Engineer: The target is ATP-dependent Clp protease proteolytic subunit 1 from Juncus: MTLRVPKVPLNPRRRDEETIWVDVHERLNKERYIFLCGLLKNTDVGHINGLLLFLDDDDDEQPILLVINSRGGTLNGALSIYDNMKSVRSDVWTLASGLAASAASLILSGGTPKNRLATKHARIMIHQPVIGRLYEPPRMLHAEAGRMYYSRNKVAEIYSQNTGKPINIIQDDMERDRYMSAAEAKDYGIIDHIVEKRKKENL

The starting minibinder is: MMTLKELKKYLKKLSKEYKNFDPAIIDDKDNGNIMIIIFYKKDEENIKLAEKVIKKLEELGFEVFEYQRNDTVLLIAEKDIDDEE

Analyst: All structures and binding changes here are computed predictions, not measurements.

Engineer: What's the likely effect of R69M in the binder?

Analyst: Likely a large loss in binding. R69, on the binder's third strand, rests against target W93 and K114, despite sharing the lysine's charge. Methionine removes that repulsion, yet the mutant has no reliable placement on the target. Perhaps this spot needs a polar group. The starting design remains the template, our best so far.

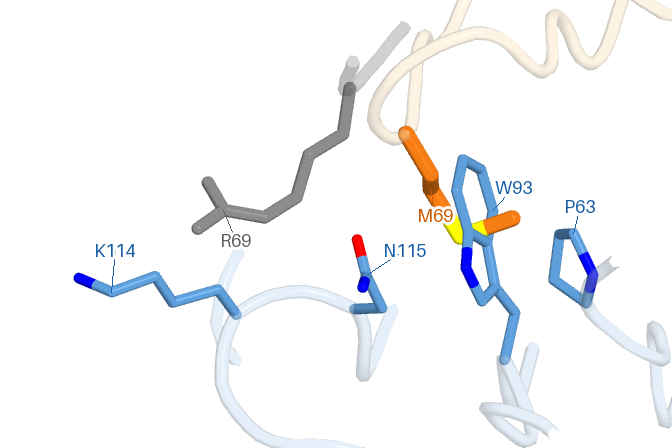
R69M overlaid on the template's pose near target W93, K114 and N115, with the old side chain gray, the new one orange and target residues blue. Dashes in these pictures mark polar contacts in a single prediction; a bond that most other predictions lack is treated as absent in the text.

Engineer: For D22Y, which way does binding move?

Analyst: No directional change is predicted. On the first strand, D22 lies against target K30 and the like-charged E31, with a backbone hydrogen bond to Y33. Tyrosine keeps that bond, sheds the charge and adds contact with target R32 and Y33. The contacts don't explain why this brings no gain.

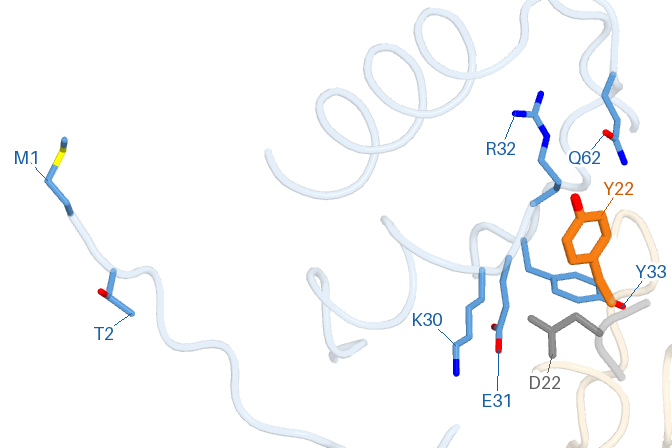
D22Y beside target K30, E31, R32 and Y33.

Engineer: What is the expected outcome of D27L, V64W and E66H together?

Analyst: Probably much diminished binding. Binder V64 and E66 pair backbone to backbone with target R198 and E196, and E66 forms a salt bridge with R198. Tryptophan reaches target L203 but loses its backbone bond, while histidine gives up the bridge. Binder position 27 hardly participates. Disrupted strand pairing is a plausible cause, though no swap is isolated.

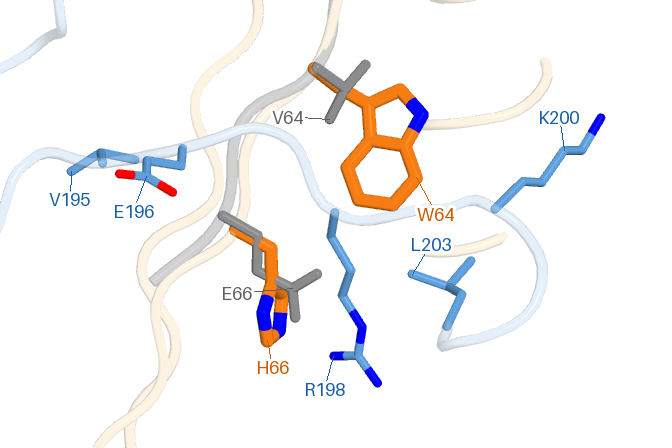
V64W and E66H near target E196, R198 and L203.

Engineer: With D30E, F39R and Y67H, does the binder become less sticky?

Analyst: No, it is predicted to be about equally sticky. F39, on the second strand, nestles among target Y33, P63, I64, L65 and W93. Arginine instead hydrogen-bonds to the backbone of target E31, R32 and P63, which may compensate. H67 keeps the tyrosine's contacts with target W93, L117, H193 and N115, losing V195 and K114. Loop position 30 stays off the target. The template is unchanged.

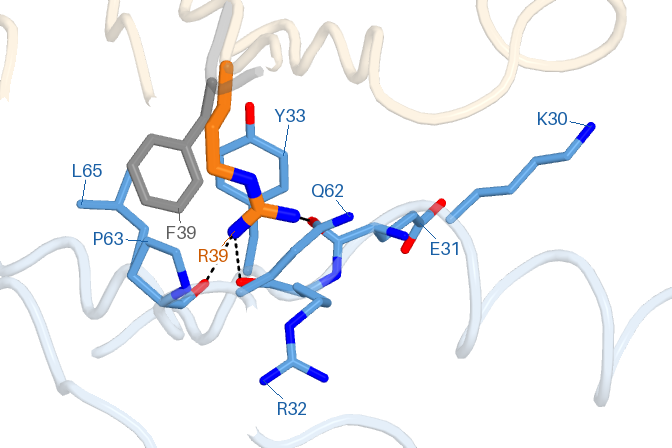
F39R among target E31, R32, Y33 and P63.

Engineer: What's the likely effect of F39M?

Analyst: Likely no real change. Methionine retains target Y33 and L65 but lets go of P63, I64 and W93, while binder N20 gains a hydrogen bond to target Q62. The aromatic ring appears dispensable.

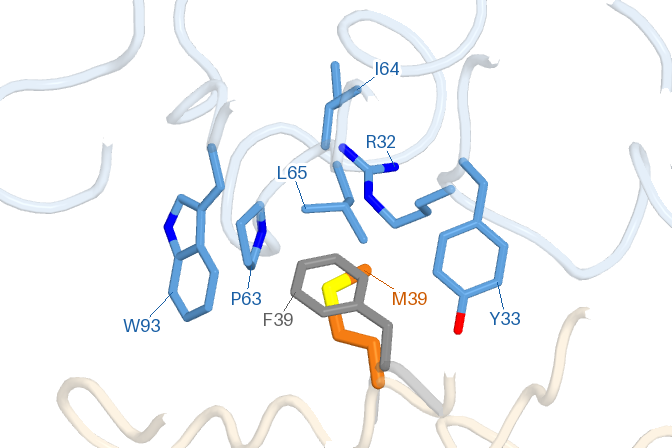
F39M near target Y33, P63, L65 and W93.

Engineer: Which direction does binding take with P23F, I25V and F65A?

Analyst: Sharply downward, by prediction. F65, on the third strand, covers target V195, E196 and K197, whereas alanine only grazes the first two. Neither new first-strand residue holds the target, and binder A24 loses target Y33. Removing the ring may matter, but so may replacing the proline.

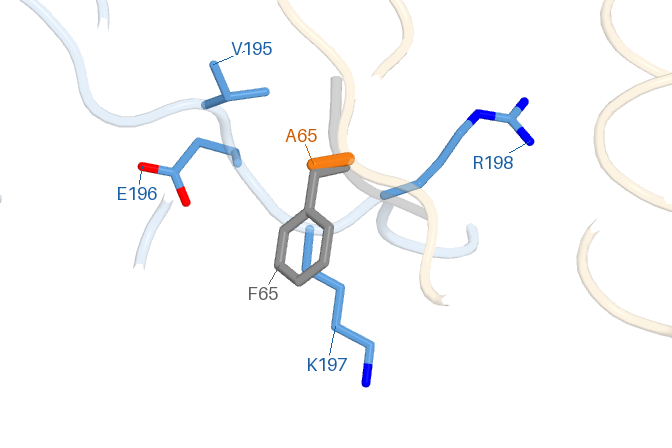
F65A opposite target V195, E196 and K197.

Engineer: What should we expect from D30N, F65Y and L74A?

Analyst: Probably far weaker binding, with no dependable bound arrangement. In the template, binder D30 is off the interface, F65 covers target V195 through K197, and fourth-strand L74 skims target L65, W93, L95, L117 and V195. Alanine could leave a gap over that hydrophobic patch, but the swaps can't be separated here.

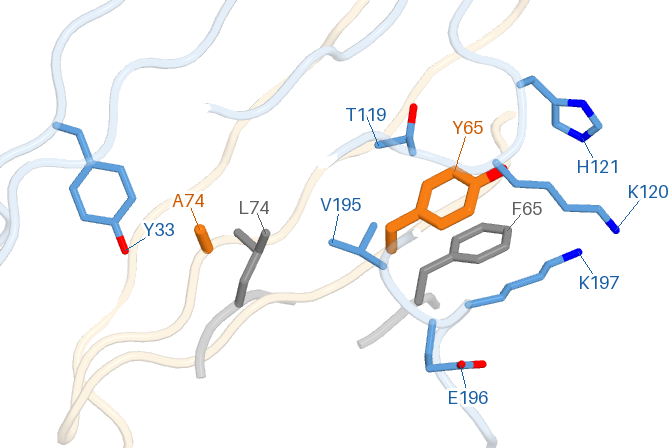
F65Y and L74A, with target Y33, V195, E196 and K197.

Engineer: Does D22Y with D28N and N31D make it less sticky?

Analyst: No, equally sticky in the model. Y22 again spans target K30 through Y33. N28 newly brushes target N69, and binder position 31 remains unengaged, so these peripheral swaps seem to matter little.

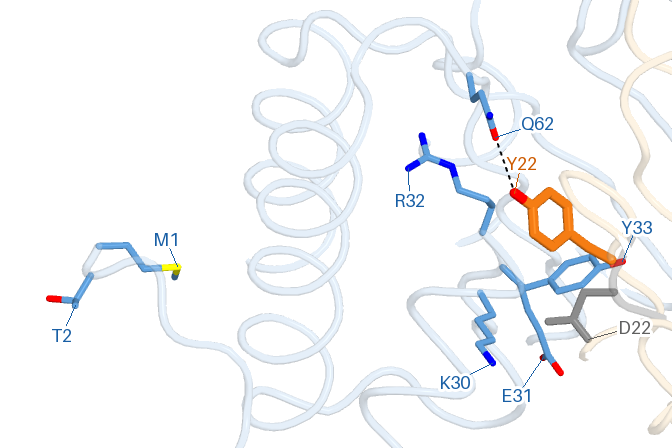
D22Y alongside target K30 through Y33.

Engineer: What's the likely effect of L11W, P23F and V64D?

Analyst: Likely a large loss, with the binder docking differently. D64 loses valine's backbone bond and close contact with target R198, despite carrying a complementary charge. Aspartate favors strands less than valine does, which may contribute. W11, in the first helix, stays off the target, and F23 trades a glancing contact with target Y33 for one with V8. Blame can't be assigned to one swap.

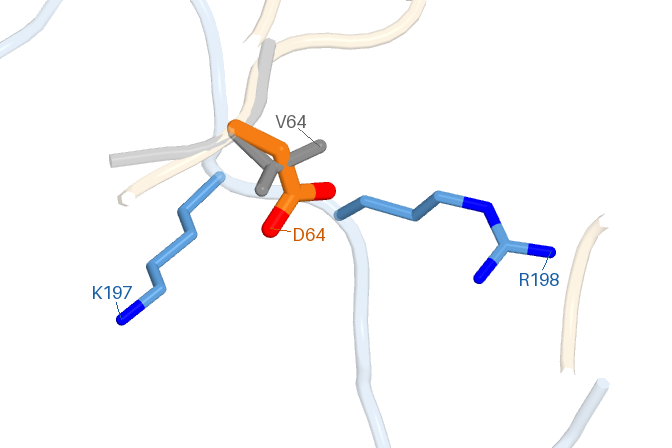
V64D near target K197 and R198, with the old binder overlaid on the new pose.

Engineer: Which way does F65Y alone move binding?

Analyst: Neither way, as computed. Tyrosine covers the same target V195, E196 and K197, although binder E63 loses its salt bridge to K197. Either ring seems to serve, so the earlier loss with F65Y presumably involves D30N or L74A.

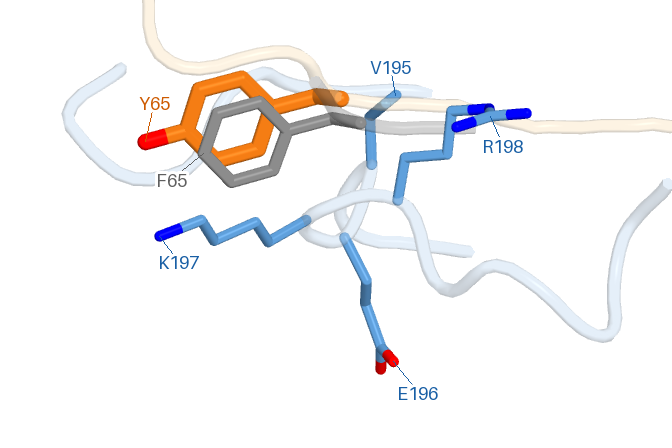
F65Y against target V195, E196 and K197.

Engineer: What is the expected outcome of I26L?

Analyst: Probably unchanged binding. Both side chains lean on target F35 from the first strand, suggesting that hydrophobic bulk matters more here than branching.

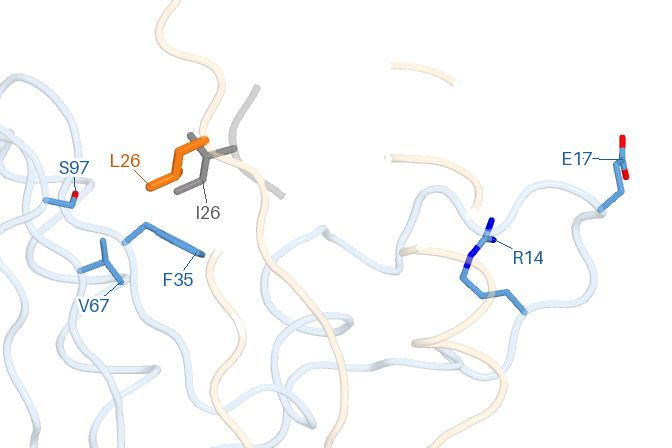
I26L beside target F35.

Engineer: With A24T, does the binder become less sticky?

Analyst: Yes, it is predicted to be much less sticky. A24 sits against target Y33. Threonine also reaches F35, but the binder repositions and its D22 slips away from target K30. A larger, polar side chain may fit poorly against these rings, though the contacts alone don't explain so large a drop.

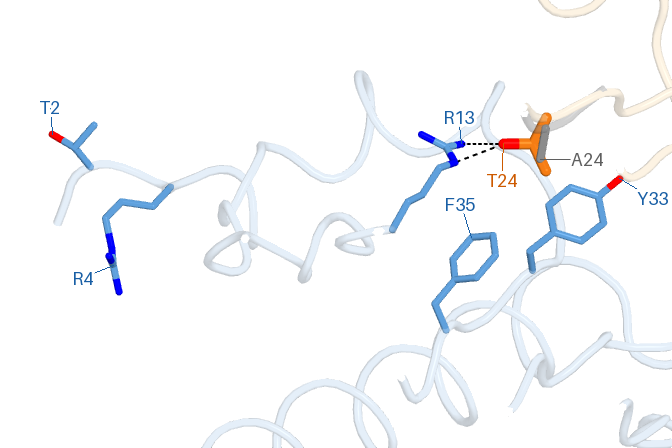
A24T next to target Y33 and F35.

Engineer: What's the likely effect of F39N, E63D and Q68N?

Analyst: Likely a large loss, with a different docking arrangement. N39 abandons phenylalanine's hydrophobic site and meets target L28. D63 keeps the salt bridge to target K197 and adds a hydrogen bond to H121, while binder position 68 stays unengaged. Asparagine may lack the reach of phenylalanine, methionine or arginine, but it isn't tested alone.

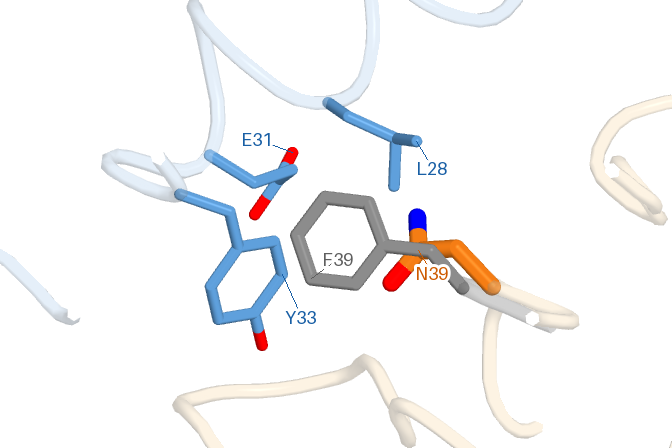
F39N near target L28, E31 and Y33, with the old binder overlaid on the new pose.

Engineer: For R69D, which direction does binding take?

Analyst: Upward: predicted binding improves. Aspartate keeps contact with target W93, replaces the like-charge pairing with a salt bridge to K114, and hydrogen-bonds to N115. Methionine could form neither link, so suitable polar chemistry seems more useful than simply removing the positive charge. This mutant becomes the template.

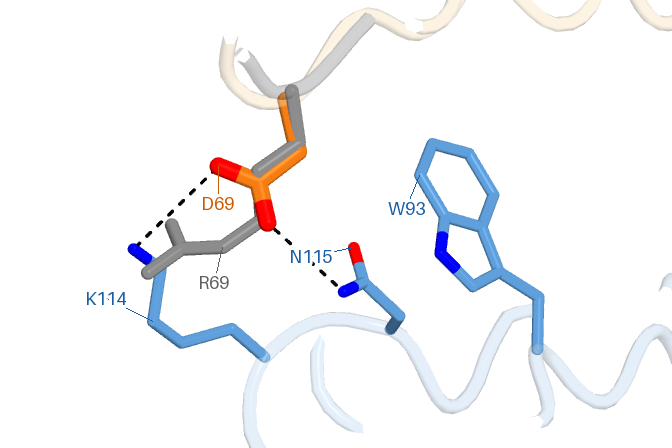
R69D with target W93, K114 and N115.

Engineer: On that template, what should we expect from E51M, I54V and L74V?

Analyst: Probably diminished binding. In the second helix, M51 loses glutamate's salt bridge to target R198, while V54 still touches that arginine. V74 contacts target W93 instead of L95, and binder Y67 loses target V195. The lost bridge or thinner hydrophobic packing could be responsible. The template stays.

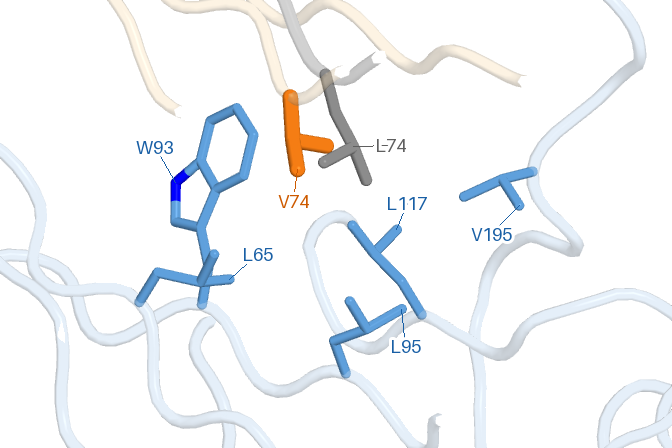
L74V near target L65, W93 and L95.

Engineer: Do E58Q, V64D and E66K make it less sticky?

Analyst: Yes, far less sticky by prediction, with no trustworthy docking. Binder E58 has no lasting contact to lose, but V64 and E66 pair with the target's E196 to R198 stretch. Lysine would put a positive charge beside R198, and aspartate may weaken the strand. Either could contribute.

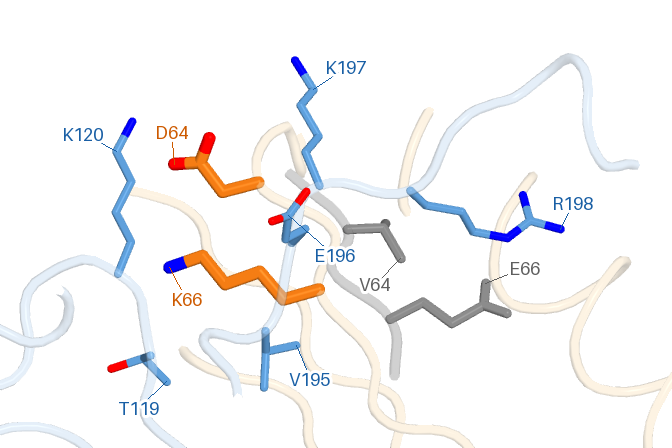
V64D and E66K overlaid on the template's pose near target E196, K197 and R198.

Engineer: What's the likely effect of E51N, Y67H and D69N?

Analyst: Likely a gain, making this the new template. N51 gives up the salt bridge and only skims target R198. H67 retains target W93, L117, H193 and the hydrogen bond to N115, while N69 keeps just W93. As the binder resettles, its D22 hydrogen-bonds to the backbone of target R32, and A24 reaches target F35. P23 gains a backbone bond to target Y33, while binder D22, I37 and F39 lose theirs. With two salt bridges gone, the new fit may explain the gain, but no single swap can take credit.

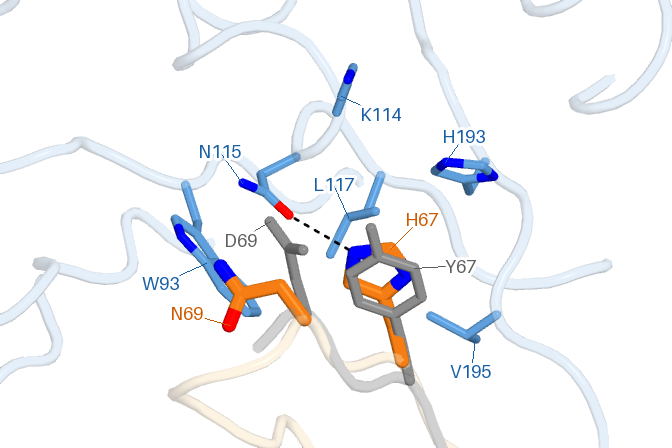
Y67H and D69N near target W93, K114, N115, L117 and H193.

Engineer: Which design is best overall?

Analyst: That last mutant, carrying E51N, Y67H and R69N relative to the start. Its modelled interface is confident, and it is predicted to bind far better than the starting design.

Its sequence is: MMTLKELKKYLKKLSKEYKNFDPAIIDDKDNGNIMIIIFYKKDEENIKLANKVIKKLEELGFEVFEHQNNDTVLLIAEKDIDDEE

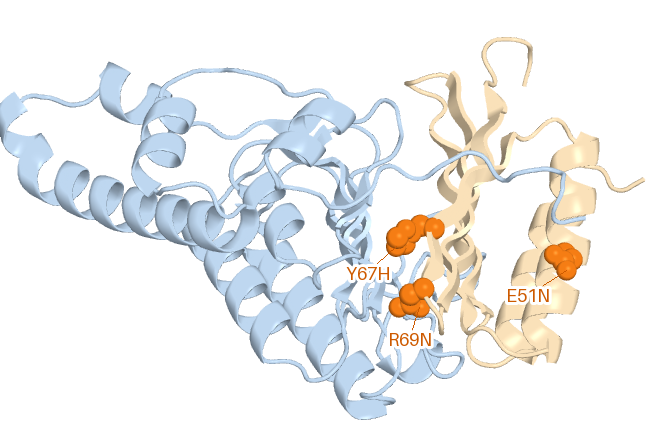
The final complex, with the target pale blue, the binder pale orange and side chains that differ from the start as orange spheres.

Engineer: What does this target want from a binder?

Analyst: The predictions favor a strand paired with target E196 through R198, carrying binder V64, an aromatic ring at 65 and E66. Mutants that replace V64 or E66, or strip that ring, all fare badly, though always with other swaps present.

Near target W93, K114 and N115, they favor histidine or tyrosine at binder 67 and aspartate or asparagine at 69, where methionine is best avoided. The salt bridges from 51 and 69 appear optional.

Across target Y33, F35, L65, W93 and L95, they favor a small alanine at binder 24 over threonine, isoleucine or leucine at 26, and a large side chain at 39. Hydrophobic I37 and I76 also line the interface, although untested. Shrinking L74, replacing P23 and putting asparagine at 39 each occur only in groups of swaps predicted to weaken binding, so all three call for caution.